# Fitting a minibinder to a transglycosylase SLT domain

A serine on one of the target's helices lies amid a busy stretch of this site, hydrogen-bonded to both helices of the starting binder. The target is a transglycosylase SLT domain-containing protein from Cetobacterium, and the binder is a 78-residue minibinder. All structures here are computed, and every change in binding reflects a model's assessment of the interface, not a measurement.

Target sequence: MFSTIFSKDELLETYILKNISNLENAQFIYEDIIRFSSKYEIDPALVVSIIKVESNFNHNAISEKGAIGLMQLMPETAEELQVDPFNVSSNIEAGIRYFSRCLKLNNNDIALALASYNAGHSSVQKYESIPPFTETDNYISEVLKIYTGSFNKKYIFNPVSFQESTFKFGEKDENR

Starting binder: MRELSEEERRELRRQQLRRELAHQQVLFPQASRYFEVRLQRLAENGGSREEFEAVIREMREMQATIRRNMANIREQLA

This is the structural model for those sequences.
């Protein structure tokens, strides 16, 4: 019996391609995520998970509160970082940079950093924990579910001579 | 840049797998603490039995997923 294991990079790229119909845009976004995640020393799988929850990969997203783009930058955050939040590459880099700051402020605890990203670091300081906001709990849970569940898949390839009908190549993962 | 030998490619893959295993090992206690905070808040606020059971189920599912990730990575490193 043979096992086929996709690399994490292959799973990341495939995930992005599923979520962005324009192939050229998807490739540029993938490259930016990899490049800027490396620059700020963030796991690119976590960045992809954040983008999925924040904007569903819609680079034109604008929230009711005025958050902008793939990583949903607030205008005042974009001004502080001196970036154009409507520029796709700058939005990705600034979002990753801001999340890196959230990690440092929270001793690299991912759940607390996600709380700071979603609710503001002052809220995390005030409550000395994840603030008791339903929105923030949902945000953390959704990001962690994608992060833990989407980028470490394994499946078993069975050669024809092994008639393993209970294991079908890719069938449980056929969403590609 | 020259092409990597097969031995060099195997070593880079093993290094990548070791980094990923370390990420999962750090993530497990962090995710667990997150759910412990949610359970503590339910206890303090008089949460219902159904609310406790839902959070516990979510926690157990995520812990099981992280354990499977680590097992899969360890298998590849073996």
């Amino acid at each position: 019996m043979f096992s086929t294991i996709f690399s994490k990079d292959e799973l990341l790229e495939t995930y992005i391609l599923k979520n962005i119909s324009n192939l050229e845009n998807a490739q540029f976004i993938y490259e930016d995520i990899i490049r800027f995640s490396s620059k700020y020393e963030i796991d690119p799988a976590l960045v992809v998970s954040i983008i999925k929850v924040e904007s569903n990969f819609n680079h034109n997203a604008i929230s009711e509160k005025g958050a902008i783009g793939l990583m949903q930058l607030m205008p005042e955050t974009a001004e502080e970082l001196q970036v154009d939040p409507f520029n796709v590459s700058s939005n990705i880099e600034a979002g990753i940079r801001y999340f890196s700051r959230c990690l440092k402020l929270n001793n690299n605890d991912i759940a607390l950093a996600l709380a700071s990203y979603n609710a503001g670091h002052s809220s995390v300081q005030k409550y000395e924990s994840i603030p008791p906001f339903t929105e923030t709990d949902n945000y953390i849970s959704e990001v962690l579910k994608i992060y833990t569940g989407s980028f470490n898949k394994k499946y078993i390839f069975n050669p024809v001579s092994f008639q393993e009908s209970t294991f079908k190549f890719g069938e449980k993962d056929e969403n590609r | 840049m020259r092409e990597l030998s097969e031995e060099e490619r195997r070593e880079l893959r093993r290094q990548q797998l070791r980094r990923e295993l370390a990420h999962q090992q750090v993530l497990f206690p962090q995710a667990s603490r997150y759910f412990e905070v949610r359970l503590q808040r339910l206890a303090e606020n008089g949460g219902s039995r159904e609310e406790f059971e839902a959070v516990i189920r979510e926690m157990r599912e995520m812990q099981a997923t992280i354990r499977r990730n680590m097992a899969n990575i360890r298998e590849q490193l073996a």

Each step edits the baseline, the best design so far. Edited residues are the binder's, and the partners they contact are the target's.

## The first helix, near Tyr147 and Lys8

Leu27 rests against the target's Tyr147. Does changing Leu27 to Val impair binding? Yes, binding is predicted to weaken. Valine only grazes Ile110, Tyr147 and Thr148, probably because it is too short to cover the tyrosine ring.

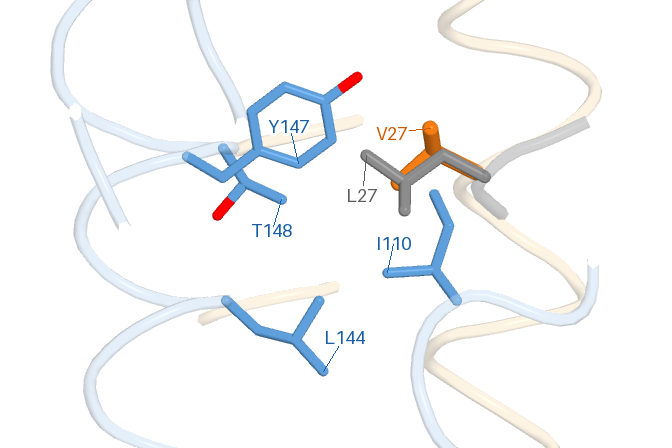
Leu27 to Val beside Ile110, Tyr147 and Thr148, with the old side chain gray, the new one orange and target residues blue. Each close-up shows one of several predicted models, with close polar atoms joined by dashes; some don't hold up in repeat predictions, and the text doesn't count them.

Say we change Leu27 to Met instead, at the same contact with Tyr147. Gain, loss or no real change? A predicted loss. Methionine still lies against the ring, so the contacts do not explain it. Leucine's branched, less flexible shape may simply fit better.

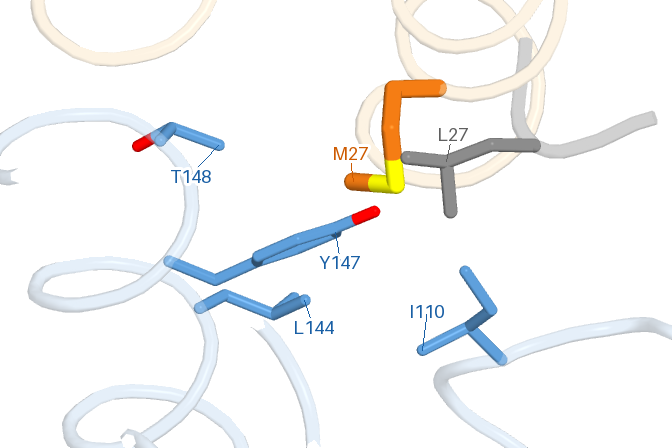
Leu27 to Met beside the target's Ile110, Tyr147 and Thr148.

Glu20 forms a salt bridge with Lys8 but also sits near the like-charged Asp43. Would Glu20 to Pro hurt the binder's grip? No, modelled binding holds steady. Proline just brushes Lys8 and Asn152, while the binder's His23 gains a hydrogen bond to Asp43. That bond and the relief of repulsion may offset the lost bridge. The baseline keeps Glu20.

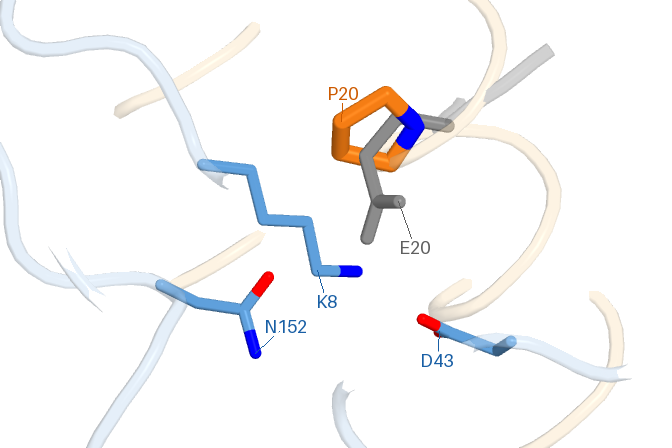
Glu20 to Pro near the target's Lys8, Asp43 and Asn152.

## The pocket by Ile130 and Ile140

Tyr34 nestles against Ala111, Ile130 and Ile140, and hydrogen-bonds to Ser141 and the backbone of Asp137. Is Tyr34 to Phe worth it? Probably, yes: a gain in binding is predicted. Phenylalanine gives up the hydrogen bonds but presses against all the same residues. Burying a hydroxyl means stripping it of water, a cost those bonds may not have repaid. Phe34 joins the baseline.

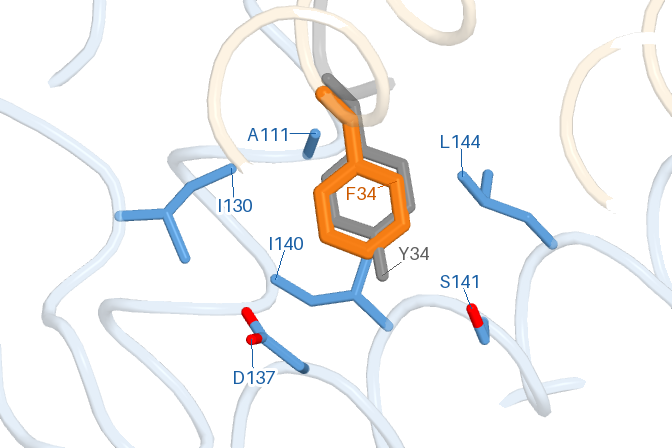
Tyr34 to Phe among the target's Ala111, Ile130, Asp137, Ile140 and Ser141.

## The edge near the target's N-terminus

Arg13, early in the first helix, has no lasting contact with the target. Does Arg13 to Lys enhance affinity over the baseline? No, predicted affinity is comparable. Lysine keeps the charge and finds no steady partner either, so the edit is dropped.

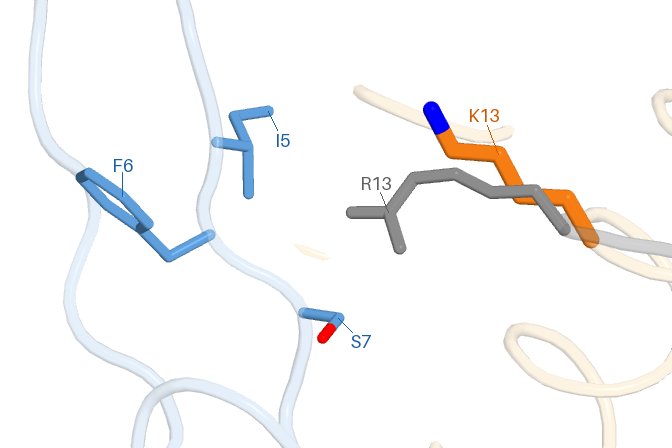
Arg13 to Lys near the target's Ile5, Phe6 and Ser7.

Does Arg13 to Gln, which removes the charge from this unpaired side chain, impair binding? No, computed binding is left intact. Glutamine only skims Ile5, suggesting that the position contributes little. Arg13 stays.

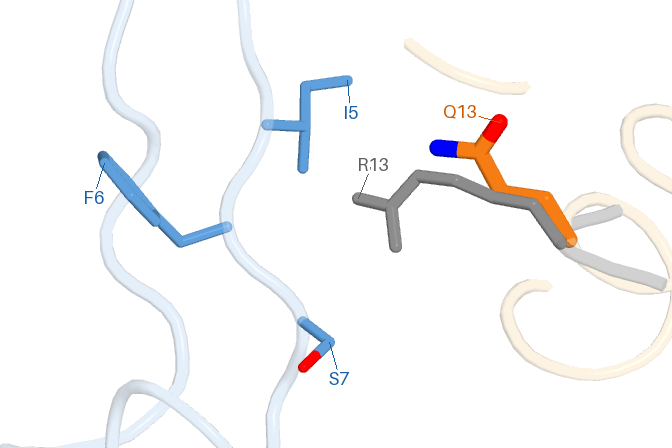
Arg13 to Gln near the target's Ile5, Phe6 and Ser7.

## Along the target helix from Asp137 to Thr148

On the binder's second helix, Glu58 hydrogen-bonds to Ser141, and Met62 lies across Leu144, Lys145 and Thr148. Say we combine Glu58 to Asp and Met62 to Val with Arg13 to Lys at the unpaired edge. Gain, loss or neither? No real change is predicted, and the baseline stands.

The binder shifts. Asp58 trades Ser141 for a salt bridge with Lys145, which the binder's Glu61 now touches too. Val62 keeps Leu144 and Lys145 but loses Thr148, and Lys13 bonds to the backbone of Phe157. Gains and losses may cancel.

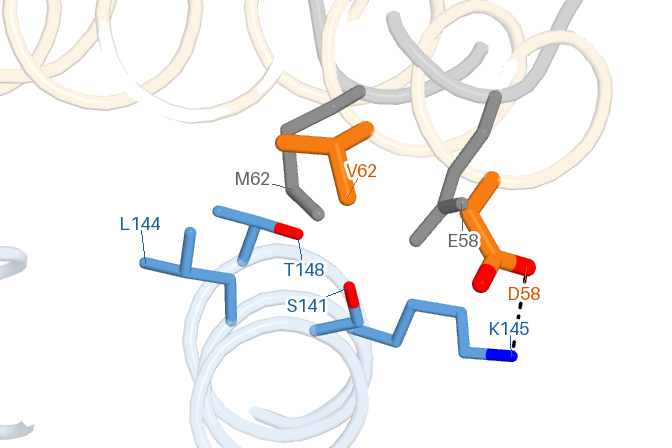
Met62 to Val and Glu58 to Asp beside the target's Ser141, Leu144, Lys145 and Thr148.

Val37 grazes Ser129, Arg41 bonds to the backbone of Ile130 and leans on Pro132, and Glu58 bonds to Ser141. Would Val37 to Thr, Arg41 to Lys and Glu58 to Leu together hurt the grip? Yes, the prediction is for much weaker binding. Thr37 still grazes Ser129, Lys41 keeps the backbone bond but leaves Pro132, and Leu58 makes no steady contact. Either loss could matter, and the step cannot separate them.

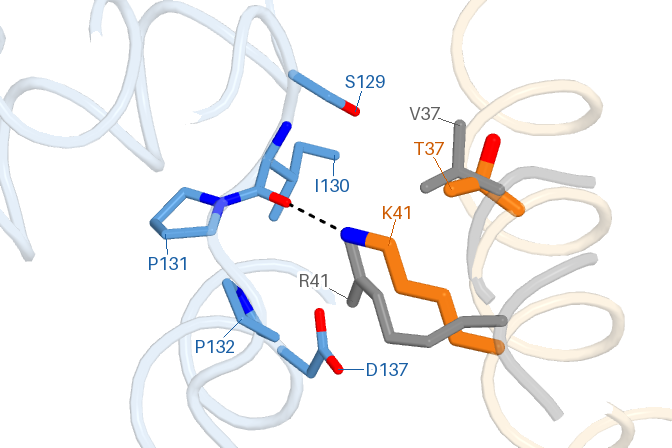
Arg41 to Lys and Val37 to Thr beside the target's Ser129, Ile130, Pro132 and Asp137.

Thr65, on the second helix, sits against Thr148. Is Thr65 to Ser worth it? Not for binding, as no change is expected. Serine keeps the contact, and the binder's Leu27 picks up Ile110. Threonine's methyl group seems dispensable, but the baseline is unchanged.

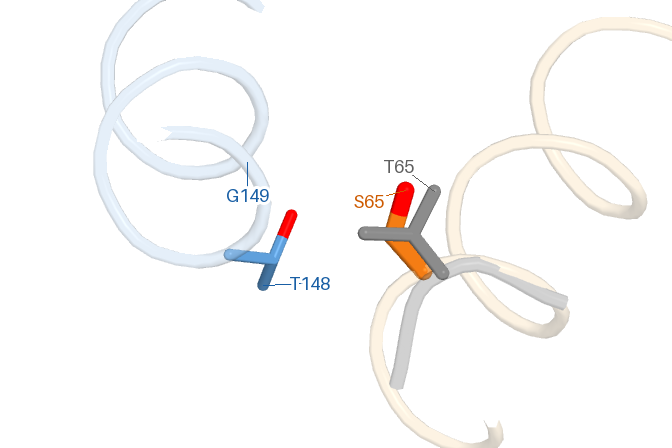
Thr65 to Ser beside the target's Thr148 and Gly149.

Phe35 brushes Ser141 and Val37 brushes Ser129, while Arg38 lies against Asp137 and hydrogen-bonds to Ser141. Do Phe35 to Leu, Val37 to Thr and Arg38 to Glu together enhance affinity? No, predicted affinity is greatly diminished. The variant cannot be placed reliably on the target, so its contacts are unknown. A glutamate facing Asp137 would plausibly be repelled, though that edit is not tested alone.

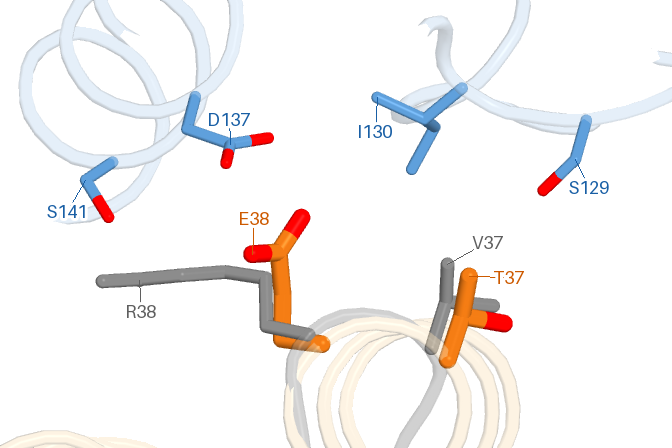
Arg38 to Glu and Val37 to Thr, with the variant laid onto the earlier pose, near the target's Ser129, Ile130, Asp137 and Ser141.

## The pocket and its neighbouring loops

Phe34 touches Ala111, Ile130, Asp137, Ile140 and Ser141. Does Phe34 to Met impair binding? Yes, severely, in the prediction. Methionine reaches Ile130, Ile140 and Leu144 but loses the others, and the distant salt bridge from the binder's Glu75 to Lys154 disappears. With tyrosine and phenylalanine both faring better, the pocket appears to want a broad, rigid ring.

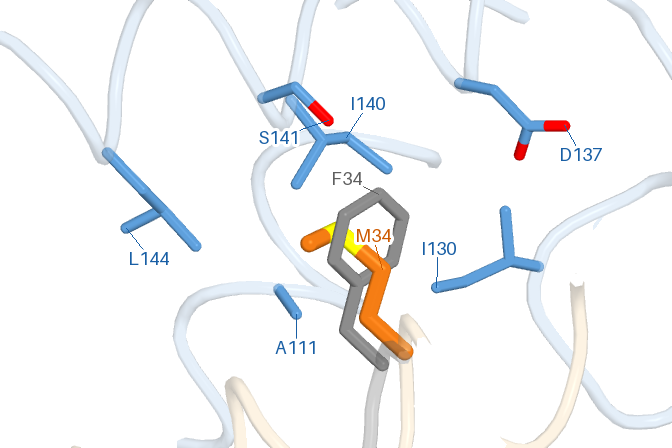
Phe34 to Met among the target's Ala111, Ile130, Asp137, Ile140, Ser141 and Leu144.

Gln30 bonds to the backbones of Asn108 and Ile110 and rests on Asp109, while Arg13 and Gln16 have no steady partners. Say we make Arg13 to Gln, Gln16 to Ala and Gln30 to Ala. Does binding rise, fall or stay level? It is predicted to stay level, and none of the edits is kept.

Ala30 only skims that loop, Gln13 grazes Ile156 and Ala16 remains free. As the binder shifts, its His23 moves from Tyr147 to Asp43, its Leu27 gains Thr148 and its Glu75 loses Lys154. Gln30's bonds seem expendable, at least in this combination.

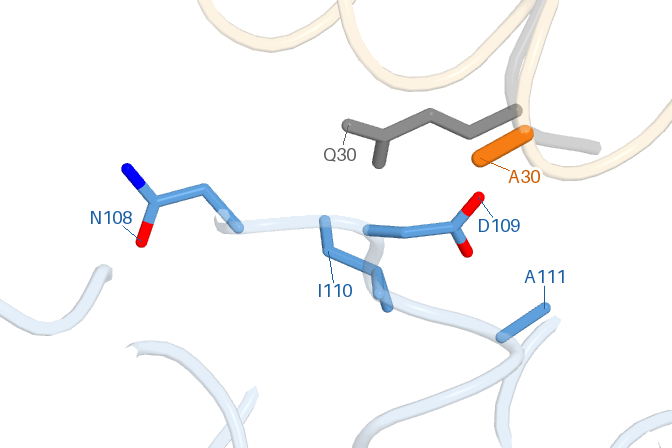
Gln30 to Ala beside the target's Asn108, Asp109, Ile110 and Ala111.

## Charged and polar contacts around the site

Glu20 pairs with Lys8 and touches Asn152, Arg38 meets Asp137 and Ser141, and Arg41 holds the loop at Ile130 and Pro132. Would Glu20 to Asp, Arg38 to Trp and Arg41 to Phe hurt the grip? Yes, modelled binding falls steeply, and no dependable placement emerges. Bulky rings probably cannot replace the arginines' charge and hydrogen bonding beside Asp137, but blame cannot be assigned to one edit.

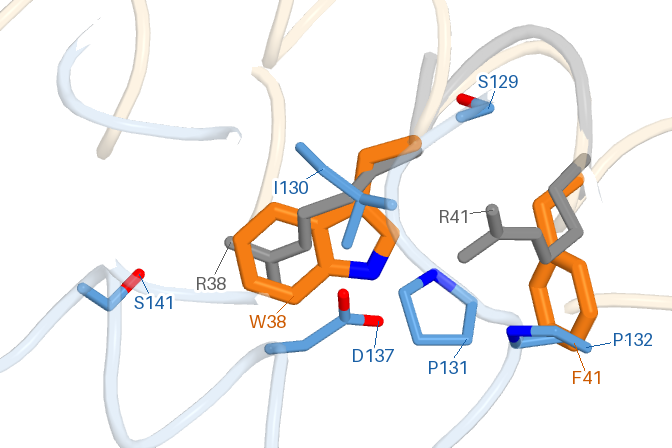
Arg38 to Trp and Arg41 to Phe, with the variant laid onto the earlier pose, near the target's Ile130, Pro132, Asp137 and Ser141.

Glu20 meets Lys8 and Asn152, Glu58 bonds to Ser141, and Gln76 touches Ile5. Is it worth combining Glu20 to Asp, Glu58 to Arg and Gln76 to Lys? Probably not, since binding is predicted to fall sharply.

Asp20 keeps Lys8 but loses Asn152, Arg58 still bonds to Ser141, and Lys76 loses its partner. The binder shifts, its His23 leaves Tyr147 for Asp43, and its Arg38 loses the bond to Ser141. A positive charge at 58, near the target's Lys145, is one possible cause.

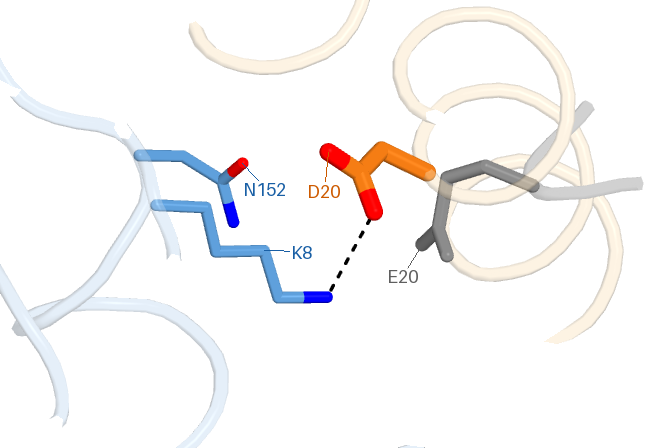
Glu20 to Asp near the target's Lys8 and Asn152.

Does Glu58 to Lys, a lone charge reversal at the residue bonded to Ser141, enhance affinity? No, predicted affinity is diminished. Lysine only grazes Ser141, the binder shifts, and its Arg38 again loses that serine. Taken with the Asp, Leu and Arg variants, this suggests that position 58 prefers an acid.

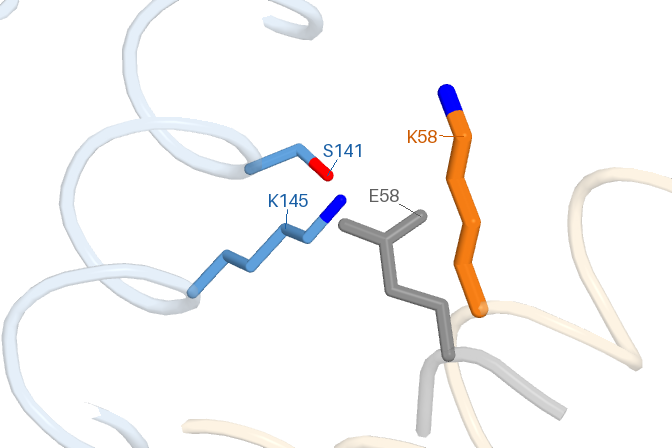
Glu58 to Lys near the target's Ser141 and Lys145.

## Around Tyr147, Thr148 and the following loop

His23 and Leu27 both lie against Tyr147, with His23 also hydrogen-bonding to it, while Asn72 brushes Asn152, Lys154 and Glu174. Do His23 to Lys, Leu27 to Glu and Asn72 to Leu impair binding? Yes, a decline is predicted.

In a shifted pose, Lys23 pairs with Asp43 but nears the like-charged Lys8. Glu27 touches Ile110 and bonds to Tyr147, and Leu72 meets Phe157. The binder's Ile73 gains Ile156, while its Asn69 and Glu75 lose Asn152 and Lys154. Putting a charge against a largely nonpolar patch at 27 may cost more than the new contacts return.

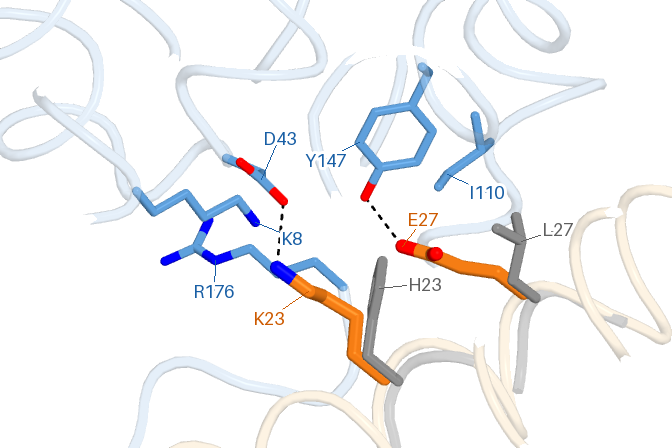
His23 to Lys and Leu27 to Glu, with the old binder laid onto the new pose, near the target's Lys8, Asp43, Ile110 and Tyr147.

Met62 spans Leu144, Lys145 and Thr148, Thr65 sits against Thr148, and Arg68 has no steady partner. Say we make Met62 to Val, Thr65 to His and Arg68 to Glu. Gain, loss or no real change? A predicted gain, and all three edits enter the baseline.

Val62 keeps Leu144 and Lys145, His65 rests on and hydrogen-bonds to Thr148 and the backbone of Gly149, and Glu68 grazes Lys153. The binder shifts so that its Glu58 and Glu61 engage Lys145 and its Leu27 reaches Ile110, though its His23 no longer lies against Tyr147. Histidine may use room freed by the smaller valine, but no edit here is isolated.

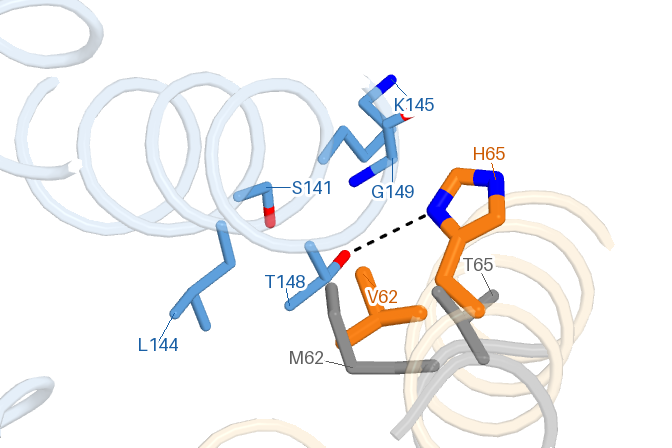
Met62 to Val and Thr65 to His beside the target's Leu144, Lys145, Thr148 and Gly149.

## What the target wants

The best design carries Tyr34 to Phe, Met62 to Val, Thr65 to His and Arg68 to Glu. Its interface is confidently modelled, and it is predicted to bind far better than the start.

Final binder: MRELSEEERRELRRQQLRRELAHQQVLFPQASRFFEVRLQRLAENGGSREEFEAVIREMREVQAHIRENMANIREQLA

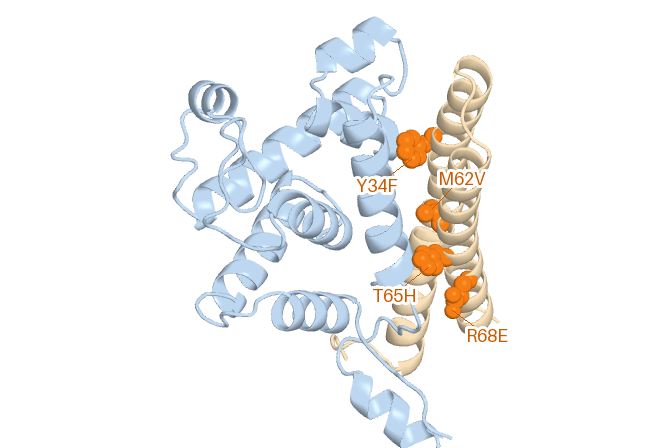
The final complex, with the target pale blue, the binder pale orange and side chains that differ from the start as orange spheres.

The predictions favor a nonpolar core on the binder's first helix, with phenylalanine at 34 in the pocket by Ile130 and Ile140, and leucine at 27 against Tyr147. They also support keeping arginines at 38 and 41, facing Asp137 and the Ile130 loop, though that evidence comes from combined edits. On the second helix, they favor an acid at 58 near Ser141 and Lys145, and the combination of Val62, His65 and Glu68 along the stretch from Leu144 to Lys153.

Positions 13 and 20 appear tolerant of some changes, as do 16 and 30 when edited together. The predictions argue against a hydroxyl or a flexible chain at 34, a shorter or floppier side chain at 27, a positive charge at 58 and, less certainly, acids or bulky rings in place of the arginines beside Asp137.